# Side-chain swaps in a minibinder against phosphoheptose isomerase

The binder covers a surface of bacterial phosphoheptose isomerase where an alanine-rich helix lies beside nonpolar strand residues, bordered by loops and several charged side chains. The binder is a 63-residue miniprotein that meets this surface with two helices and the loop between them.

Target sequence: MPAQHFATHFSEHRKVIDACIASLQPASDAAAEAIISSLGRGGKILAFGNGGSATQASHLVEELIGRFKETRRALPAISLVADSGVATCIANDFGYGALFERQVEALATMGDAVVGITTSGRSENVLRGLKAAKDKGAVTIALCGKQGLTGADADLVVAVPSEEGAFIQEVHLMLLHVWCIAIDATVKAGGL

Starting binder sequence: QRRLSGPEQERERLRKLKRWRERYAFFARVAAAADLNVPMSAQMHRNALRRVAEIEAIIRGLE

All structures and binding effects described here come from computation, not from measurement. Each candidate is made from the best design so far, called the reference, and compared with it. The starting binder is the first reference. Swaps are always in the binder, and target residues are identified as such.

## F26->E/R51->Q

In the binder's first helix, F26 rests against target A30, E33, A34 and L156. In the second, R51 forms a salt bridge with target D155, close to the like charge of target K134.

Against the target, the F26->E/R51->Q form is predicted to perform worse than the reference. It cannot be placed reliably on the target. Glutamate probably suits a largely nonpolar patch beside target E33 poorly, and glutamine cannot form a salt bridge, so either swap could be responsible.

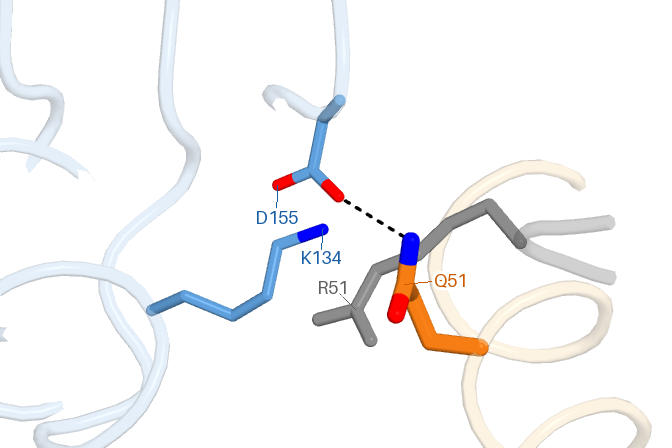
R51->Q beside target K134 and D155, with the old side chain gray, the new one orange and target residues blue. The close-ups each come from a single predicted structure, whose polar contacts are dashed; the discussion ignores those that don't recur across predictions.

## N47->D

Binder N47, in the second helix, only grazes target V157. With N47->D applied, binding is predicted to be maintained. The aspartate finds no lasting partner, suggesting that little is at stake in the original contact. The reference is unchanged.

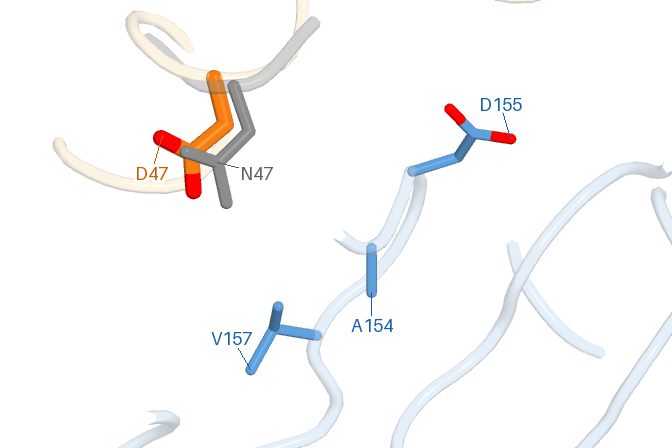
N47->D with target A154, D155 and V157.

## V38->F/N47->F

This candidate puts phenylalanine at V38, a loop residue lying against target S23, and at N47, with its light touch on target V157.

Given V38->F/N47->F, the variant is expected to fall short of the reference in binding. No dependable bound arrangement emerges. One or both rings may be too bulky for the available space.

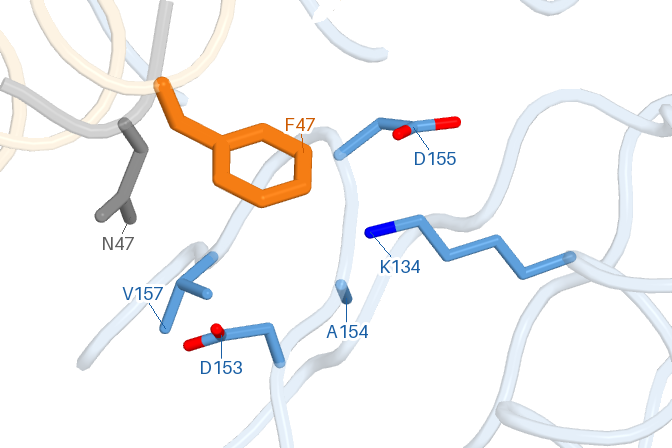
N47->F, overlaid on the reference pose, with target K134, D153, A154, D155 and V157.

## F27->H

Binder F27, in the first helix, lies against target D155 and L156. The F27->H swap seems to hurt predicted binding, and the candidate's position on the target is uncertain. Histidine keeps a ring but is smaller and more polar, which probably makes it a poorer partner for the target's leucine.

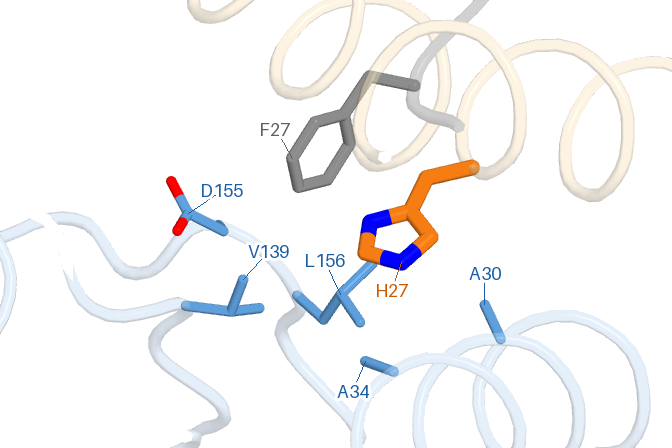
F27->H, overlaid on the reference pose, with target A30, A34, V139, D155 and L156.

## R19->Y

Binder R19, also in the first helix, leans on target M110. Should the binder carry R19->Y, its predicted affinity will rise sharply.

The tyrosine nestles against target R41, M110 and G111 and hydrogen-bonds to the backbone of target G137. A neutral ring with a polar tip plausibly fits beside the target's arginine better than another positive charge does. Elsewhere, binder K16 reaches target M110, binder M40 leaves target P161, and binder R23 trades hydrogen bonds to the target backbone at M110 and G137 for bonds to target S37 and S38. This candidate becomes the reference.

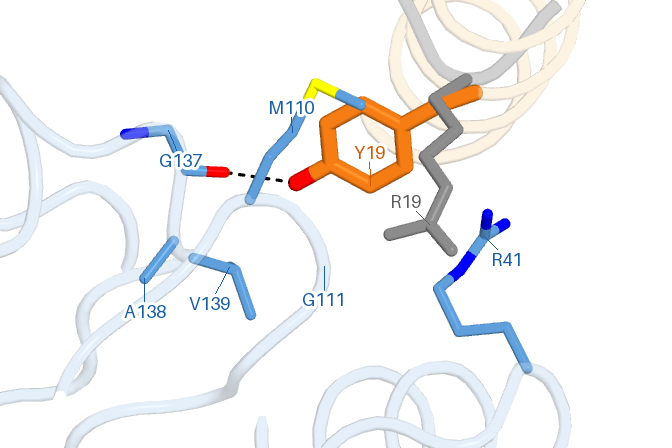
R19->Y with target R41, M110, G111, G137, A138 and V139.

## F26->K

Binder F26 still covers target A30, E33, A34 and L156. Assessed with F26->K, the binder is predicted to underperform the reference by a wide margin.

Its placement is too uncertain to assign contacts. Lysine could in principle pair with target E33, but candidates with either charge at this position lose ground, which suggests that the patch needs nonpolar cover.

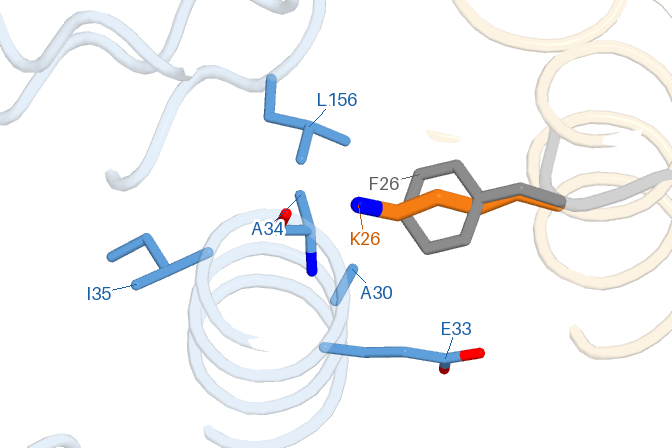
F26->K, overlaid on the reference pose, with target A30, E33, A34, I35 and L156.

## M40->Q/R50->A

In the second helix, M40 now brushes target S23, L24 and A159, while R50 skims target A152. Against the target, the M40->Q/R50->A form is predicted to perform on a par with the reference.

The glutamine hydrogen-bonds to the backbone of target A159, and the alanine makes no persistent contact. Both positions appear tolerant, although opposing effects could cancel. Neither swap is kept.

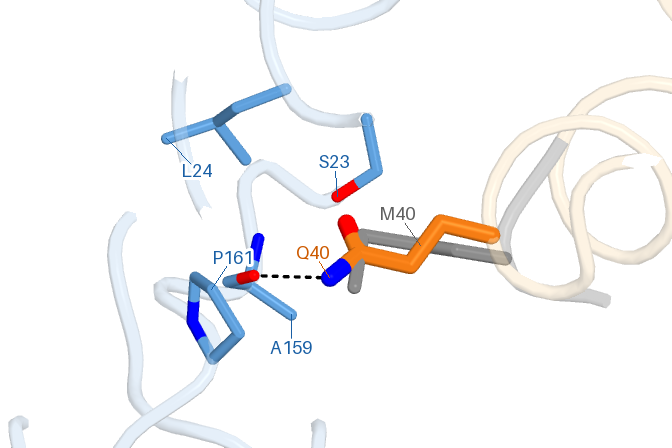
M40->Q with target S23, L24, A159 and P161.

## R23->A/R50->T

Binder R23, in the first helix, hydrogen-bonds to target S37 and S38 and touches target V139, but sits near the positive target R41. Binder R50 has only its slight contact with target A152.

With R23->A/R50->T applied, binding is expected to be maintained, and the reference stands. Neither new side chain engages the target. The bonds made by R23 may be worth about as much as its charge repulsion costs.

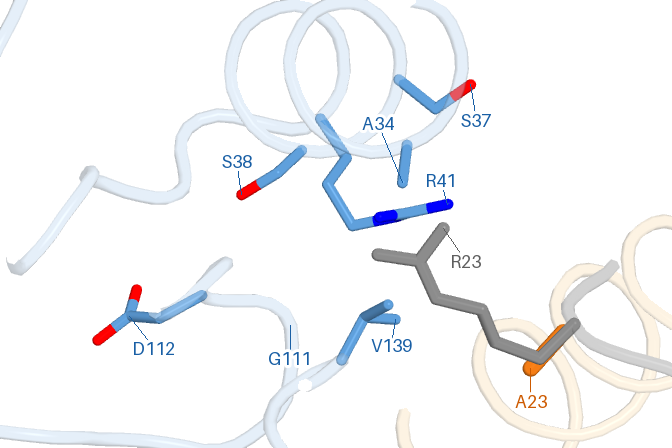
R23->A with target A34, S37, S38, R41, G111, D112 and V139.

## S41->Q

Binder S41, early in the second helix, has no regular partner on the target. Given S41->Q, the variant is expected to surpass the reference in binding.

The glutamine hydrogen-bonds to the backbone of target S23 and rests on target P26, apparently spanning a gap that serine cannot. Binder V30 also meets target A30, while binder W20 loses target M110 and binder R23 loses its bond to target S37. The swap joins R19->Y in the reference.

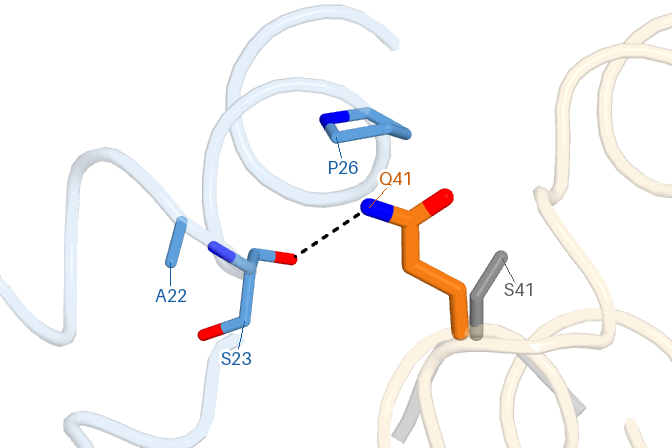
S41->Q with target A22, S23 and P26.

## N47->D in the Y19/Q41 background

In this reference, binder N47 makes no sustained contact with the target. The N47->D swap seems to do nothing to predicted binding and is not kept. Aspartate also stays unengaged, consistent with a position that accepts either small polar side chain.

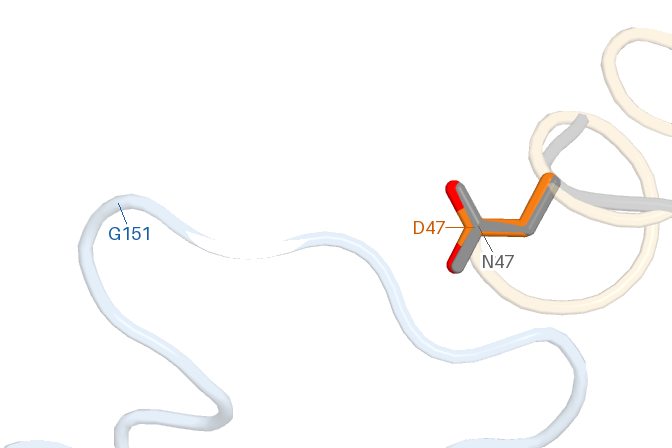
N47->D with target G151.

## K16->T/E54->L

K16, in the first helix, touches target M110, and E54, in the second, forms a salt bridge with target K134. Should the binder carry K16->T/E54->L, its computed affinity will fall steeply.

Threonine keeps the contact with target M110, whereas leucine holds on to nothing. A new hydrogen bond from binder R23 to the backbone of target A138 and a salt bridge from binder R51 to target D153 do not compensate. The lost charge pair is the likelier cause, though neither swap is tested alone.

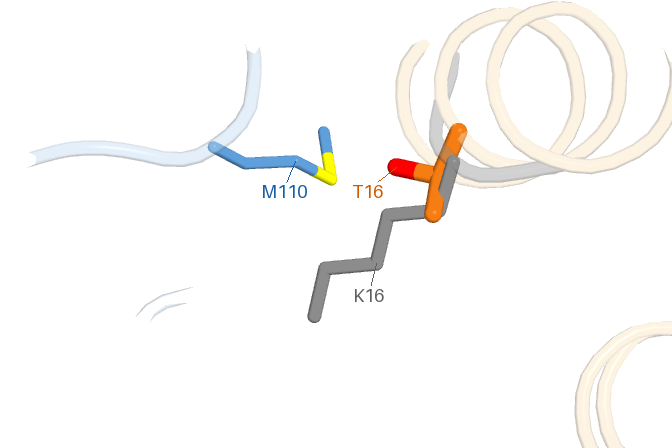
K16->T with target M110.

## R23->D/F27->A

Binder R23 bonds to target S38 and touches target V139 near target R41, while binder F27 covers target D155 and L156. Assessed with R23->D/F27->A, the binder greatly underperforms the reference in the prediction.

The aspartate gains a salt bridge with target R41, but the alanine loses the ring's contacts. Binder Y19 also loses its bond to target G137, while binder W20 regains target M110. Removing the ring probably matters, as F27->H suggests, although aspartate may contribute by disturbing the tyrosine.

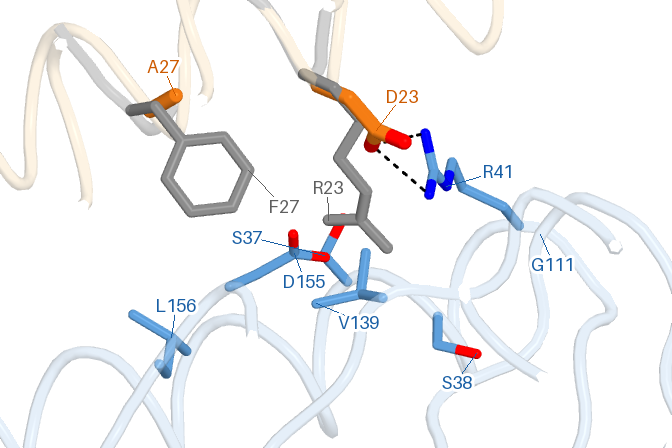
R23->D/F27->A with target S37, S38, R41, G111, V139, D155 and L156.

## R23->T/A28->Q

Binder R23 again starts beside target S38, V139 and R41. A28, on the same helix, does not engage the target. Against the target, the R23->T/A28->Q form is predicted to perform better than the reference.

Threonine only grazes target V139, glutamine finds no partner, and binder W20 returns to target M110. Relief of charge repulsion may help, but the candidate with alanine at position 23 also removes that charge and gains nothing. The contacts therefore do not fully explain the result, and neither swap can take sole credit. Both pass into the reference.

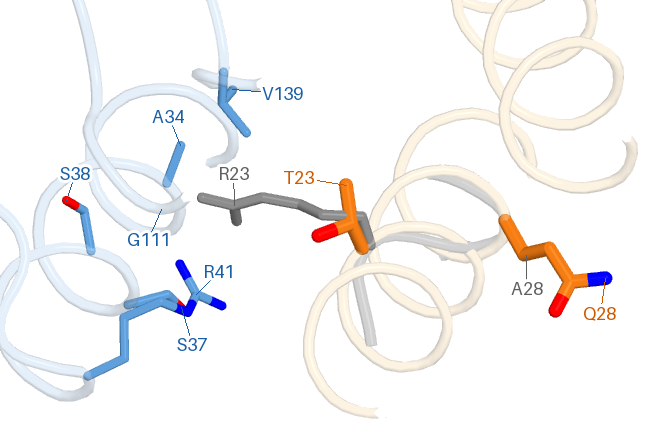
R23->T/A28->Q with target A34, S37, S38, R41, G111 and V139.

## K16->R/M44->R

Binder K16 touches target M110, and M44, in the second helix, sits on target P26 and A27. With K16->R/M44->R applied, modelled binding is greatly reduced.

Both arginines keep those contacts, but binder V38 leaves target S23, and binder Q41 loses its hold on target S23 and P26. A long, charged side chain over a nonpolar spot may displace its neighbours. This points to position 44, without clearing position 16.

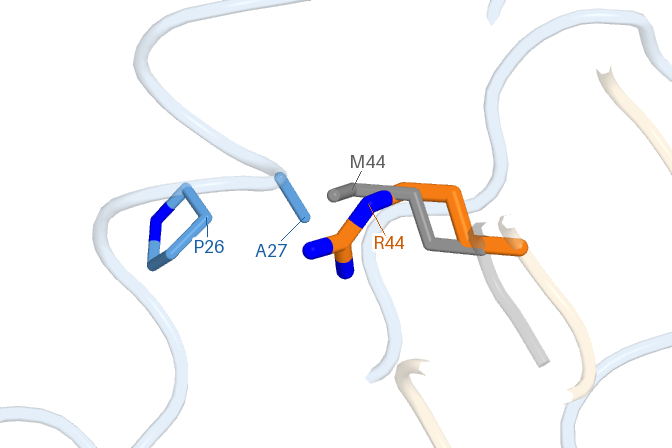
M44->R with target P26 and A27.

## Y19->N

Binder Y19 lies against target R41, M110 and G111 and bonds to the backbone of target G137. Given Y19->N, the variant is expected to fall far short of the reference in binding.

Asparagine hydrogen-bonds to target R41 and still touches M110, but misses target G111 and G137. Although binder E22 settles against target R41, binder F26, V30 and V38 lose target A30, L156 and S23, respectively. The large ring may thus help seat the whole binder.

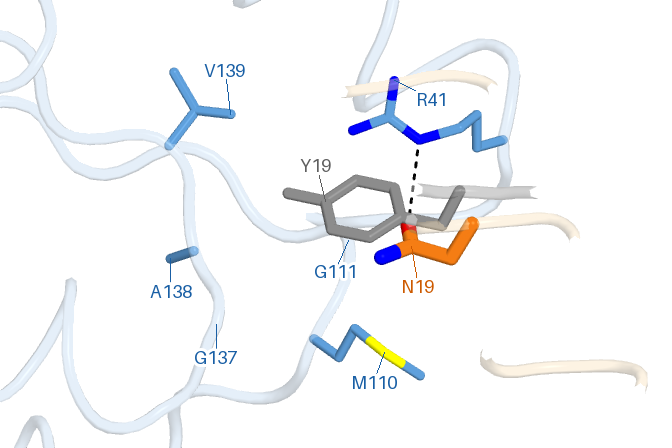
Y19->N with target R41, M110, G111, G137, A138 and V139.

## Y19->F

This swap removes only the hydroxyl of Y19, the residue that bonds to target G137 and lies against target R41, M110 and G111. The Y19->F swap seems to hurt predicted binding, though less than Y19->N does.

Phenylalanine preserves the packing but loses the hydrogen bond, and a new salt bridge from binder R50 to target D153 does not make up the difference. Together, the two candidates suggest that both ring and hydroxyl contribute.

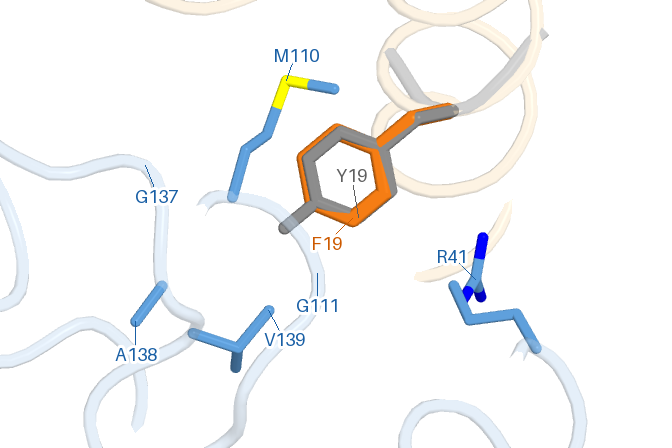
Y19->F with target R41, M110, G111, G137, A138 and V139.

## A33->W/E54->V

Binder A33, in the first helix, just reaches target P26, while binder E54 pairs with target K134. Should the binder carry A33->W/E54->V, its predicted affinity will fall sharply.

Tryptophan lies against target A30 and E33, valine makes no lasting contact, and binder R51 is no longer close to target K134. Both candidates that remove E54 fare much worse, which implicates its salt bridge, but the bulky tryptophan may carry its own cost.

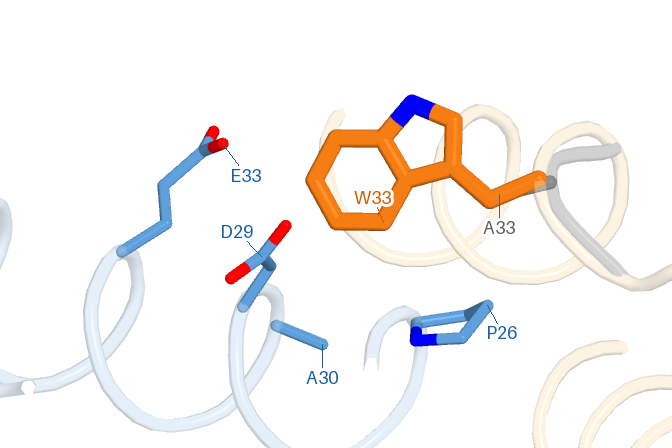
A33->W with target P26, D29, A30 and E33.

## What the target wants from a binder

The best design carries R19->Y/R23->T/A28->Q/S41->Q. It is predicted to bind far better than the starting binder, and its interface is modelled with confidence.

Final binder sequence: QRRLSGPEQERERLRKLKYWRETYAFFQRVAAAADLNVPMQAQMHRNALRRVAEIEAIIRGLE

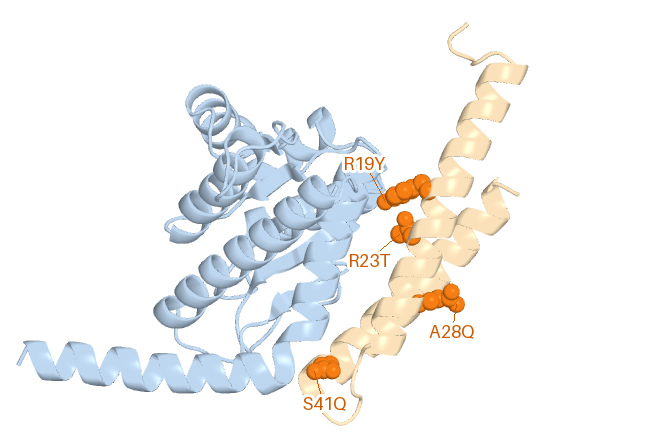
The whole final complex, with the target pale blue, the binder pale orange and side chains that differ from the start as orange spheres.

On the binder's first helix, the predictions favor aromatic side chains. Tyrosine at 19 both packs against the target's M110 loop and bonds to the backbone of target G137. Phenylalanines at 26 and 27 cover the patch around target L156. Position 23 does not need arginine, and threonine there is favored when accompanied by glutamine at 28.

On the second helix, they favor glutamine at 41, long enough to reach the backbone of target S23. Paired swaps give less direct support for keeping nonpolar M44 over target P26 and A27, acidic E54 opposite target K134, and perhaps basic R51 opposite target D155. Binder W20 and V30 add packing, and binder E22 and R29 form salt bridges with target R41 and E33, but these positions are untested. Positions 40 and 50 appear tolerant, and 47 accepts aspartate.

The predictions argue against a charge at 26, a smaller or more polar residue at 27, and loss of the ring or hydroxyl at 19. More tentatively, they disfavor arginine at 44, a nonpolar residue at 54, and bulky rings at 38 and 47 together.